# Swaps in a nanobody against the Plasmodium HscB C-terminal domain protein

Target sequence: MSPSTLRPISKIPEEENLEDSEFLAEIVQVNEQIGDPEANITLMTKEYQDKYEDHIEKIKLHFDEGNFEDILKALKKLKFINRILDRLQNV

Starting nanobody: QVQLVESGGGLVQAGGSLKVSCAASGRTSSIKAMAWFRQAPGKEREFVSGIMGSGRTTYADSVKGRFTISRDNTKNTVSLQMDSLKPEDTAVYYCAALVSYLTSSGYYTFSLYWGQGTQVTVSS

In silico complex, binder last:
């Protein structure tokens, strides 16, 4: 049983289009796993720190290419990754 | 924490020129890139041109050779010179700024700030 998902309030229209449904499904699953008393918080933290570093490197490459649309897509994923890392720090 | 104000939009005949400008205020030292997007009625917002903190510029294929993005001497204003305008360039033009910041967990991330937009109308 999952609580209803809170949607962040966006001040900028039309930038809310996150297209990677597999990534979103993973984020929901991980948020539920964090509440499991058997969860390995240390391993999950390491996995998401690695994802953070990967996405930072992608953003740097997109800056070098000037690919602003791909910066926007990576930024939305990075925000979710950072949200999970914040939760893992506060378990 | 960054505010963006566009100016310079208006009505122009096809083949004409127009310059739009975007002034940034607030925590401008955290701006890593600025860009112009546009949105025509019934269409999705699309990238037009960007300028990175390094000065590197990029352009969408549809405007390359006709539009020029520049940063003026004040460092906080980015302009888009639009030449050889076509009716299909008619849109609201939005300034955007990519800003870095630290999350409460100590990780760097980025946010995108938008201006209110300025209308550019190219009559045939």
């Amino acid at each position: 049983m999952s609580p209803s998902t809170l949607r962040p309030i966006s001040k900028i229209p039309e930038e809310e289009n996150l297209e990677d449904s597999e990534f979103l499904a993973e984020i929901v699953q991980v948020n539920e796993q964090i509440g499991d008393p058997e969860a390995n918080i240390t391993l999950m933290t390491k996995e998401y720190q690695d994802k953070y570093e990967d996405h930072i490197e992608k953003i740097k490459l997109h800056f070098d290419e000037g690919n602003f649309e791909d910066i926007l897509k990576a930024l939305k994923k990075l925000k979710f990754i950072n949200r999970i890392l914040d939760r893992l720090q506060n378990v | 924490q960054v505010q963006l104000v566009e100016s310079g939009g208006g009505l122009v005949q096809a083949g004409g020129s127009l310059k739009v400008s975007c002034a940034a205020s607030g925590r401008t030292s955290s701006i890593k890139a600025m860009a112009w997007f546009r949105q025509a009625p019934g269409k999705e917002r699309e990238f037009v041109s960007g300028i990175m903190g390094s000065g590197r510029t990029t352009y969408a294929d549809s405007v390359k050779g006709r539009f020029t993005i520049s940063r003026d001497n004040t460092k906080n204003t980015v302009s888009l010179q639009m030449d050889s305008l076509k009716p299909e360039d008619t849109a609201v033009y939005y300034c955007a700024a990519l800003v870095s910041y630290l999350t409460s967990s100590g990780y760097y991330t980025f946010s995108l700030y938008w201006g209110q937009g300025t209308q550019v109308t190219v009559s045939s």

The target was the co-chaperone HscB C-terminal oligomerisation domain-containing protein from Plasmodium, possibly a single domain of it. The binder was a 124-residue nanobody, numbered sequentially rather than by an antibody scheme. All structures and outcomes were computed, and none came from experiment.

The site was mostly helical. At the start, binder A33, A35, F37, F47 and M52 gathered around target F68, while binder K32, A33, M52, L98 and F110 lay against target F63. The binder's CDR3 loop also reached target Q49, Y52, D86 and Q89 with hydrogen bonds. Each design was made from the best one so far, called the baseline, and compared with it.

## Design 1: S54->N

The S54->N variant gave parity in predicted affinity. Neither serine nor asparagine kept a steady hold on the target from this CDR2 position, which probably explains the indifference. Binder W114 lost its contact with target I12. The starting nanobody remained the baseline.

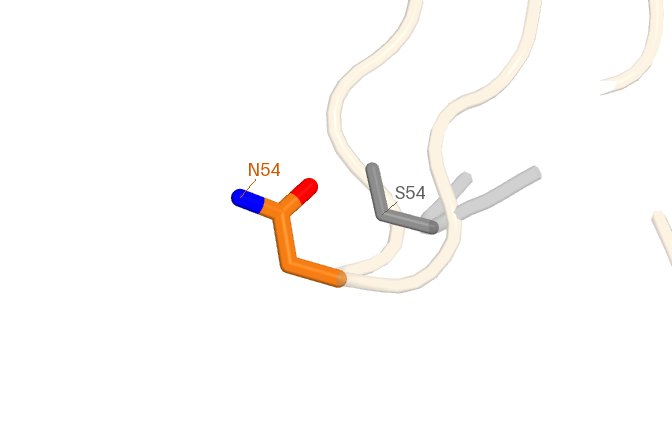
Binder S54->N, with the old side chain gray and the new one orange; target residues, blue in other close-ups, are too distant to be drawn. These views use one predicted model apiece and draw its polar contacts as dashes; the description keeps to bonds found in a majority of the models.

## Design 2: S105->Q and Y108->F

Following S105->Q and Y108->F in CDR3, the target was predicted to be bound about as well as by the baseline. S105 had hydrogen-bonded to target D86 and Q89, whereas glutamine only grazed Q89. F108 kept the backbone hydrogen bond to target Y52 and added packing on I56. The pose shifted, and binder F110 left target L75. Gains and losses may have cancelled, and neither swap was kept.

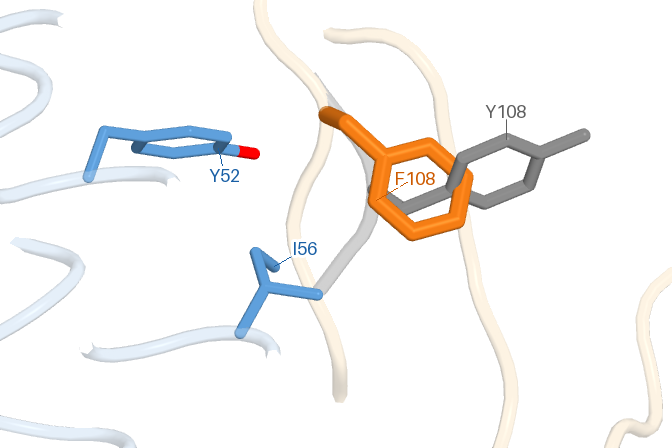
Binder Y108->F with target Y52 and I56.

## Design 3: L98->D

The binder carrying L98->D underperformed the baseline in predicted binding. This CDR3 leucine had rested against target F63 and I71, and with aspartate no reliable pose emerged. Burying a charge among those nonpolar side chains was probably costly. Leucine stayed.

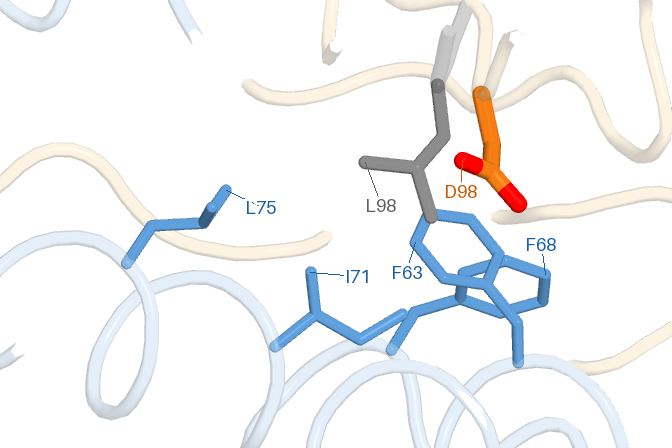
Binder L98->D with target F63, F68, I71 and L75.

## Design 4: T103->S and Y107->E

The variant with T103->S and Y107->E in CDR3 showed a loss of predicted affinity. T103 had only brushed target N82, but Y107 had hydrogen-bonded to target Q49 and packed on Y52 and L85. The new complex could not be placed with confidence. Losing the aromatic ring seemed the likelier cause, though the swaps were not separated. Both were dropped.

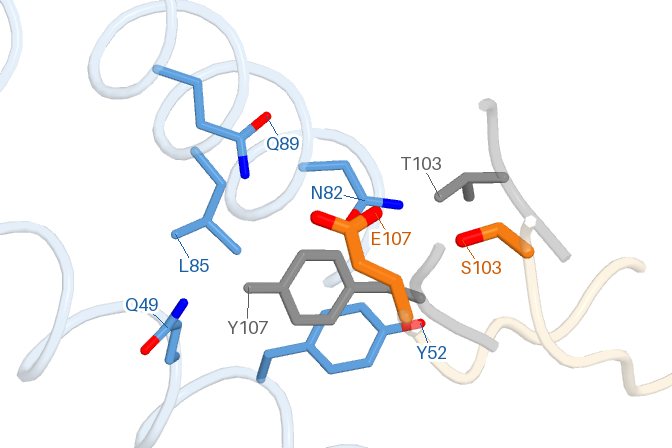
Binder Y107->E and T103->S with target Q49, Y52, N82, L85 and Q89.

## Design 5: K32->M and S105->K

After K32->M and S105->K, modelled binding was level with the baseline. In CDR1, methionine lay on target F63 as lysine had. K105 kept the hydrogen bond to target Q89 but lost the one to D86, despite their opposite charges. In a shifted pose, binder T109 bonded to target Y52 and binder L112 reached target L75, while binder F37 left target F68 and binder Y107 left target Q49 and L85. The baseline stood.

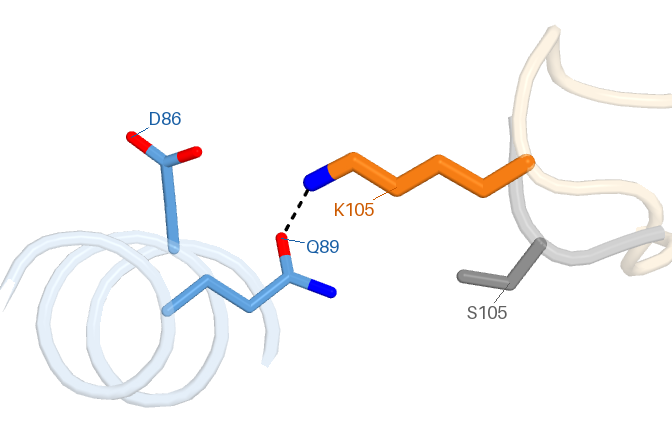
Binder S105->K with target D86 and Q89, the old binder laid onto the new pose.

## Design 6: R56->L

Carrying R56->L, the binder fell below the baseline in predicted binding. The CDR2 arginine had leaned on target D64 and hydrogen-bonded to its backbone. A leucine side chain cannot donate that bond, which may be why no trustworthy pose was found. Arginine was retained.

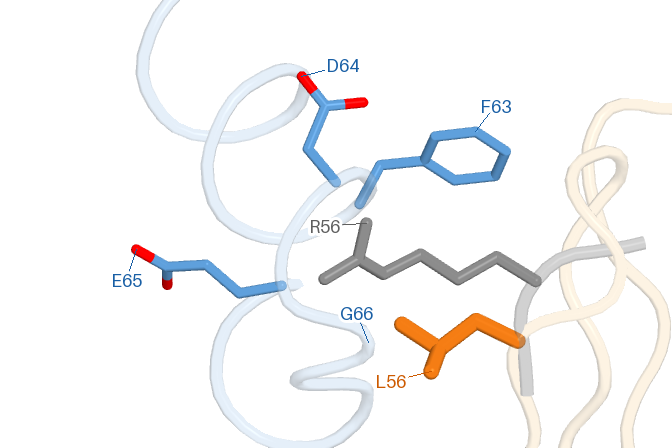
Binder R56->L with target F63, D64, E65 and G66.

## Design 7: S54->N and L112->M

Pairing S54->N with L112->M brought a gain in predicted affinity. Position 54 still had no steady contact. In CDR3, L112 had touched only target L72, whereas the longer, more flexible methionine covered L72 and L75. As the pose moved, binder W114 traded target I12 for L72, and binder F110 left target L75. Since S54->N alone had been neutral, methionine was the likelier contributor. Both swaps entered the baseline.

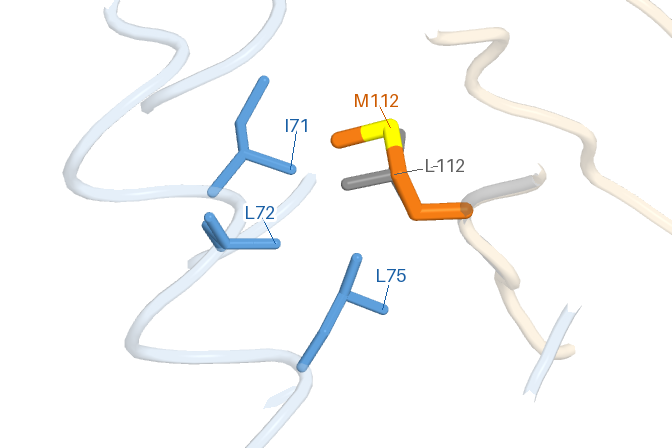
Binder L112->M with target I71, L72 and L75, the old binder laid onto the new pose.

## Design 8: K32->Y and M52->I

Following K32->Y and M52->I, the target was expected to be bound less well than by the baseline. Position 32 moved from target F63 to K60. In CDR2, M52 had spanned target F63 and F68, but the shorter, branched isoleucine reached only F63. The shifted pose brought binder L98 onto target L75 and cost binder R56 a hydrogen bond to the target's E65 backbone. Thinner coverage of the two rings may explain the loss. Neither swap was kept.

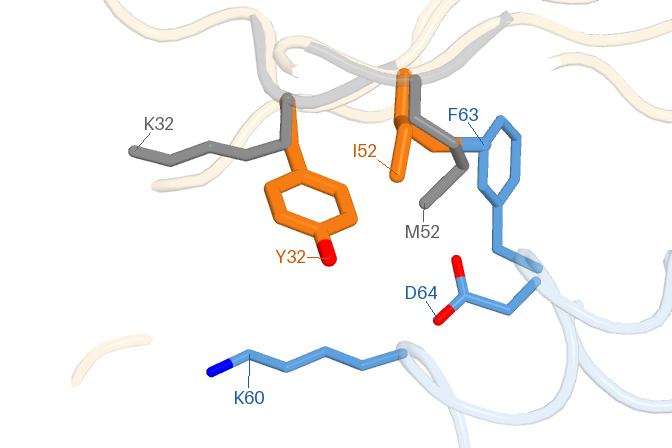
Binder M52->I and K32->Y with target K60, F63 and D64, the old binder laid onto the new pose.

## Design 9: T58->D and Y108->L

The binder carrying T58->D and Y108->L outperformed the baseline in predicted binding. In CDR2, D58 kept threonine's contact with target G66, and it also packed on target F68 and hydrogen-bonded to its backbone. L108 preserved the backbone bond to target Y52, added another to N82 and settled against I56, a suitably nonpolar partner.

The pose shifted too. Binder M52 gained target I71, while binder L98 and F110 moved onto target L75, leaving I71 and I56 respectively. Binder R56 lost its bond to the target's E65 backbone. Neither swap could be credited alone, and both were carried forward.

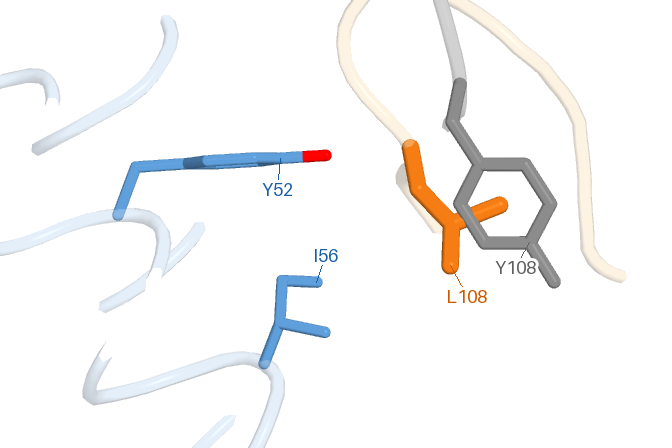
Binder Y108->L with target Y52 and I56, the old binder laid onto the new pose.

## Design 10: Y107->Q and T109->F

The variant with Y107->Q and T109->F suffered a large loss of predicted affinity. Glutamine still met target Y52 but gave up tyrosine's bond to Q49 and packing on L85. F109 lay on target N82, where threonine had skimmed L78 and N82. In the altered pose, binder S105 lost its bonds to target D86 and Q89, and binder L108 its bond to target N82. This whole stretch of CDR3 appeared loosened, and the pair was discarded.

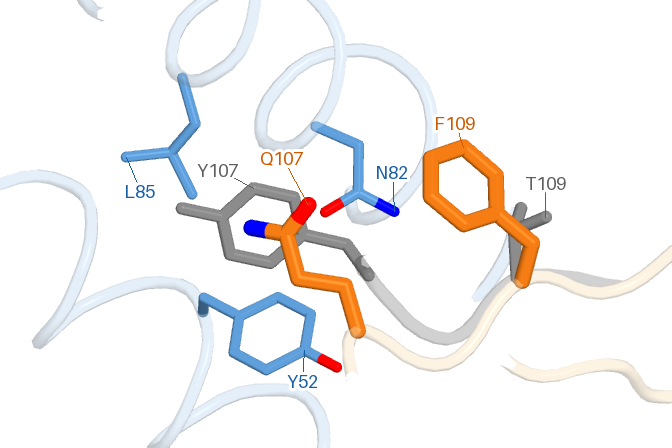
Binder Y107->Q and T109->F with target Y52, N82 and L85, the old binder laid onto the new pose.

## Design 11: Y107->F and L108->S

After Y107->F and L108->S, computed binding was far weaker than the baseline's. Phenylalanine, lacking the hydroxyl, stayed on target Y52 but lost Q49 and L85. Serine scarcely reached target I56 and lacked leucine's backbone bonds to Y52 and N82. Binder S105 again lost its hydrogen bonds, binder F110 traded target L78 for I56, and binder T109 gained a bond to target Y52. Either swap could have unseated the loop, and neither was kept.

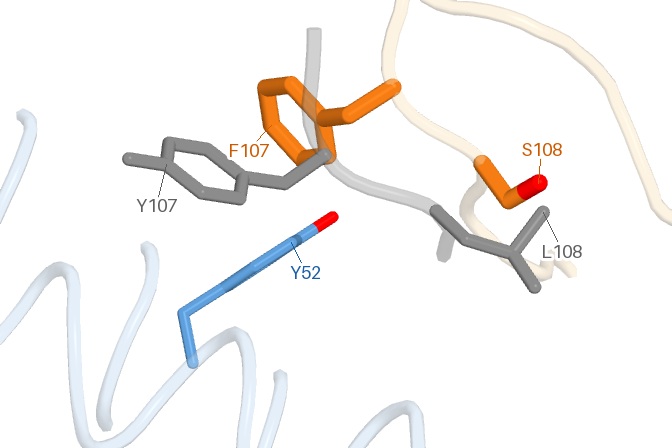
Binder Y107->F and L108->S with target Y52.

## Design 12: L108->P

With L108->P, the binder fell far short of the baseline in predicted binding. Proline retained the backbone bond to target Y52 but lost the bond to N82 and the packing on I56. The pose moved, parting binder D58 from target F68 and breaking the bond from binder S105 to target D86. Proline restricts the backbone and has no amide hydrogen, so it may have distorted the loop. Leucine stayed.

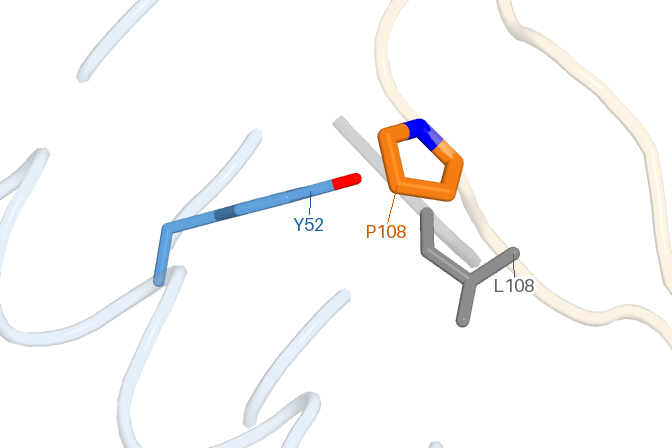
Binder L108->P with target Y52, the old binder laid onto the new pose.

## Design 13: L98->A

The L98->A variant showed a steep drop in predicted affinity and was set aside. Leucine had by now been resting on target F63 and L75, and alanine yielded no dependable pose. Together with the aspartate result, this suggested that the position needed nonpolar bulk, and that merely being uncharged was not enough.

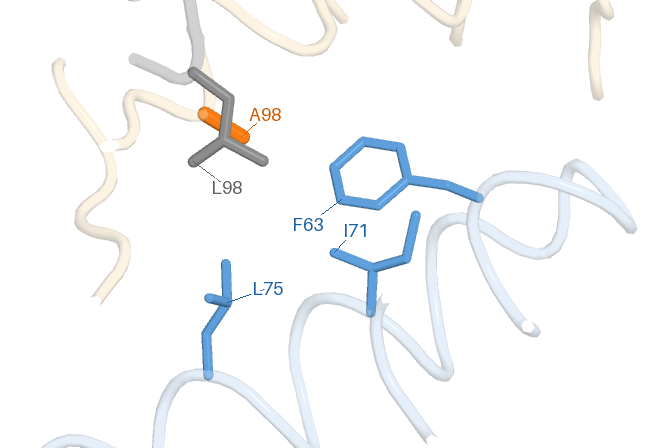
Binder L98->A with target F63, I71 and L75.

## Design 14: K32->Y and N54->S

Following K32->Y and N54->S, the target was predicted to be bound worse than by the baseline. Tyrosine packed on target F63 as lysine had. At position 54, faint contact with target F63 and D64 narrowed to F63. These small differences did not explain the result. The baseline kept K32 and N54.

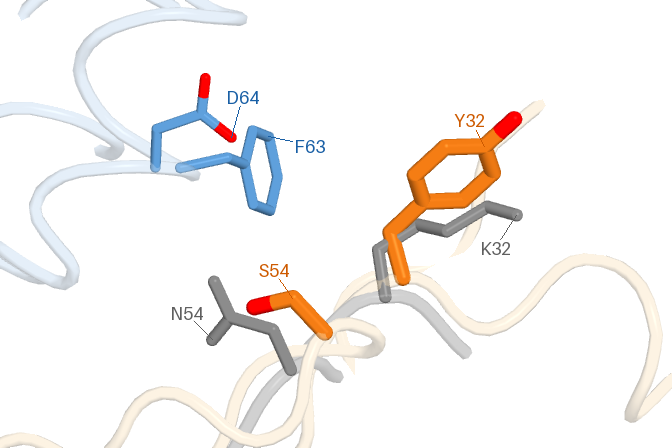
Binder K32->Y and N54->S with target F63 and D64.

## Design 15: A33->I

The binder carrying A33->I greatly underperformed the baseline in modelled binding. The CDR1 alanine had sat against target F68, and with isoleucine the pose became uncertain. There was probably too little room for a larger, branched side chain, even a hydrophobic one. Alanine remained.

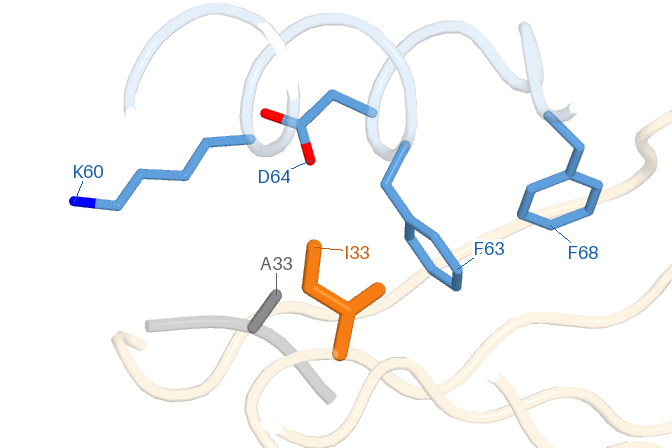
Binder A33->I with target K60, F63, D64 and F68.

## Design 16: T109->D

The T109->D variant gave a gain in predicted affinity. This CDR3 threonine had made only glancing contact with target L78 and N82. Aspartate formed a salt bridge with target K79 and a hydrogen bond to N82, and binder Y107 added packing on target Q49. The carboxylate apparently suited the neighbouring positive charge and amide. This design became the baseline.

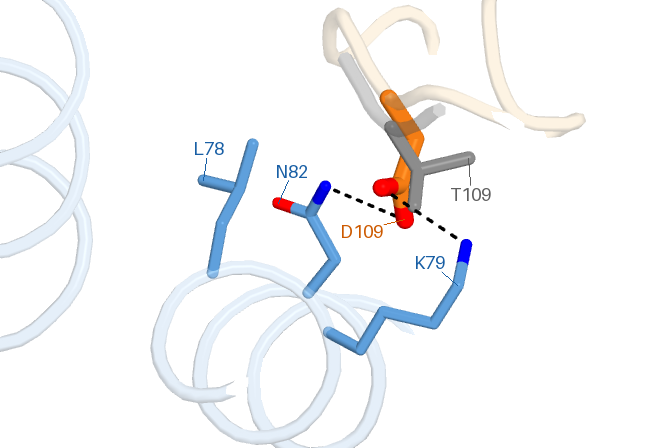
Binder T109->D with target L78, K79 and N82, the old binder laid onto the new pose.

## Design 17: F110->Y

After F110->Y in CDR3, the target was expected to be bound about as well as by the baseline. Both residues packed on target I59, F63, L75 and L78 and made a backbone hydrogen bond to K79, so the hydroxyl seemed to add little. Binder A33 and F47 lost contact with target F68 and E69 respectively, at no evident cost. Phenylalanine stayed.

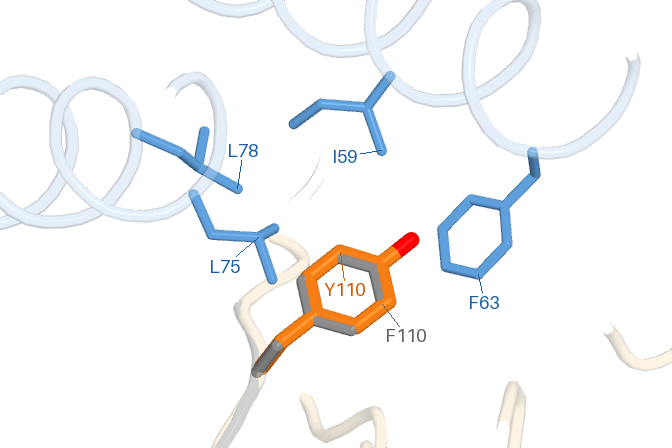
Binder F110->Y with target I59, F63, L75 and L78.

## Design 18: S105->A and F110->Y

The binder carrying S105->A and F110->Y roughly matched the baseline in predicted binding. Y110 again reproduced phenylalanine's contacts. Alanine gave up serine's hydrogen bonds to target D86 and Q89 and only brushed Q89. Those bonds therefore seemed dispensable, perhaps because water could replace them. Neither swap was adopted.

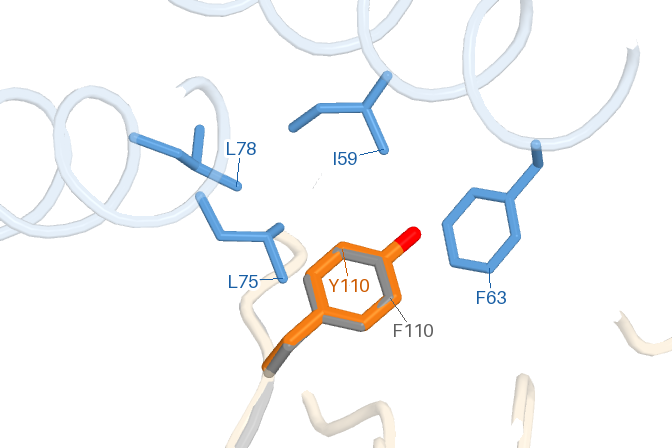
Binder F110->Y in the paired design, with target I59, F63, L75 and L78.

## The final design

Design 16 was the best overall, carrying S54->N, T58->D, Y108->L, T109->D and L112->M. Its predicted binding was far better than the starting nanobody's, and its interface was modelled with confidence.

Final sequence: QVQLVESGGGLVQAGGSLKVSCAASGRTSSIKAMAWFRQAPGKEREFVSGIMGNGRTDYADSVKGRFTISRDNTKNTVSLQMDSLKPEDTAVYYCAALVSYLTSSGYLDFSMYWGQGTQVTVSS

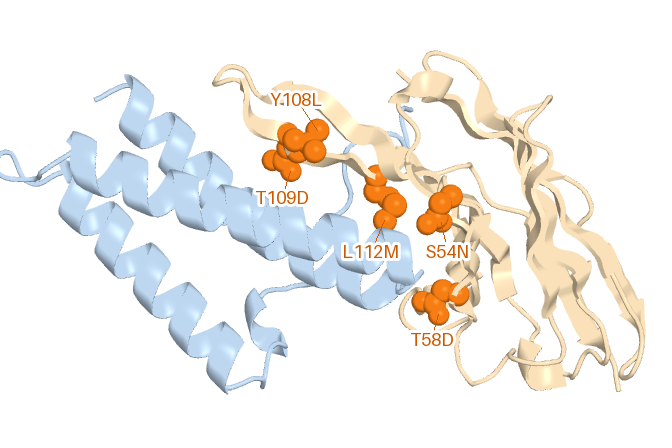
The whole final complex, with the target pale blue, the binder pale orange and the side chains that differ from the start as orange spheres.

## What this target wants from a binder

The predictions favored close nonpolar packing over target F63, F68, L72 and L75. In the binder, that meant a small residue at 33, leucine's bulk at 98 and an aromatic ring at 110, either phenylalanine or tyrosine. Flexible methionines at 52 and 112 also appeared to suit this patch, though both positions were changed only in pairs.

Around that core, they favored polar groups with specific partners: binder R56 and D58 against the target backbone at D64 and F68, and binder D109 beside target K79 and N82. Near target Y52 and I56, the preferred binder pair was Y107, offering a ring and a hydroxyl, and L108, offering packing and backbone hydrogen bonds. The evidence for D58 and Y107 likewise came from paired swaps. Binder positions 54 and 105 appeared tolerant.

The predictions disfavored aspartate or alanine at binder position 98, isoleucine at 33, leucine at 56 and proline at 108. Every design that replaced Y107 or put tyrosine at 32 also fared worse, although each carried a second swap that could have shared the blame.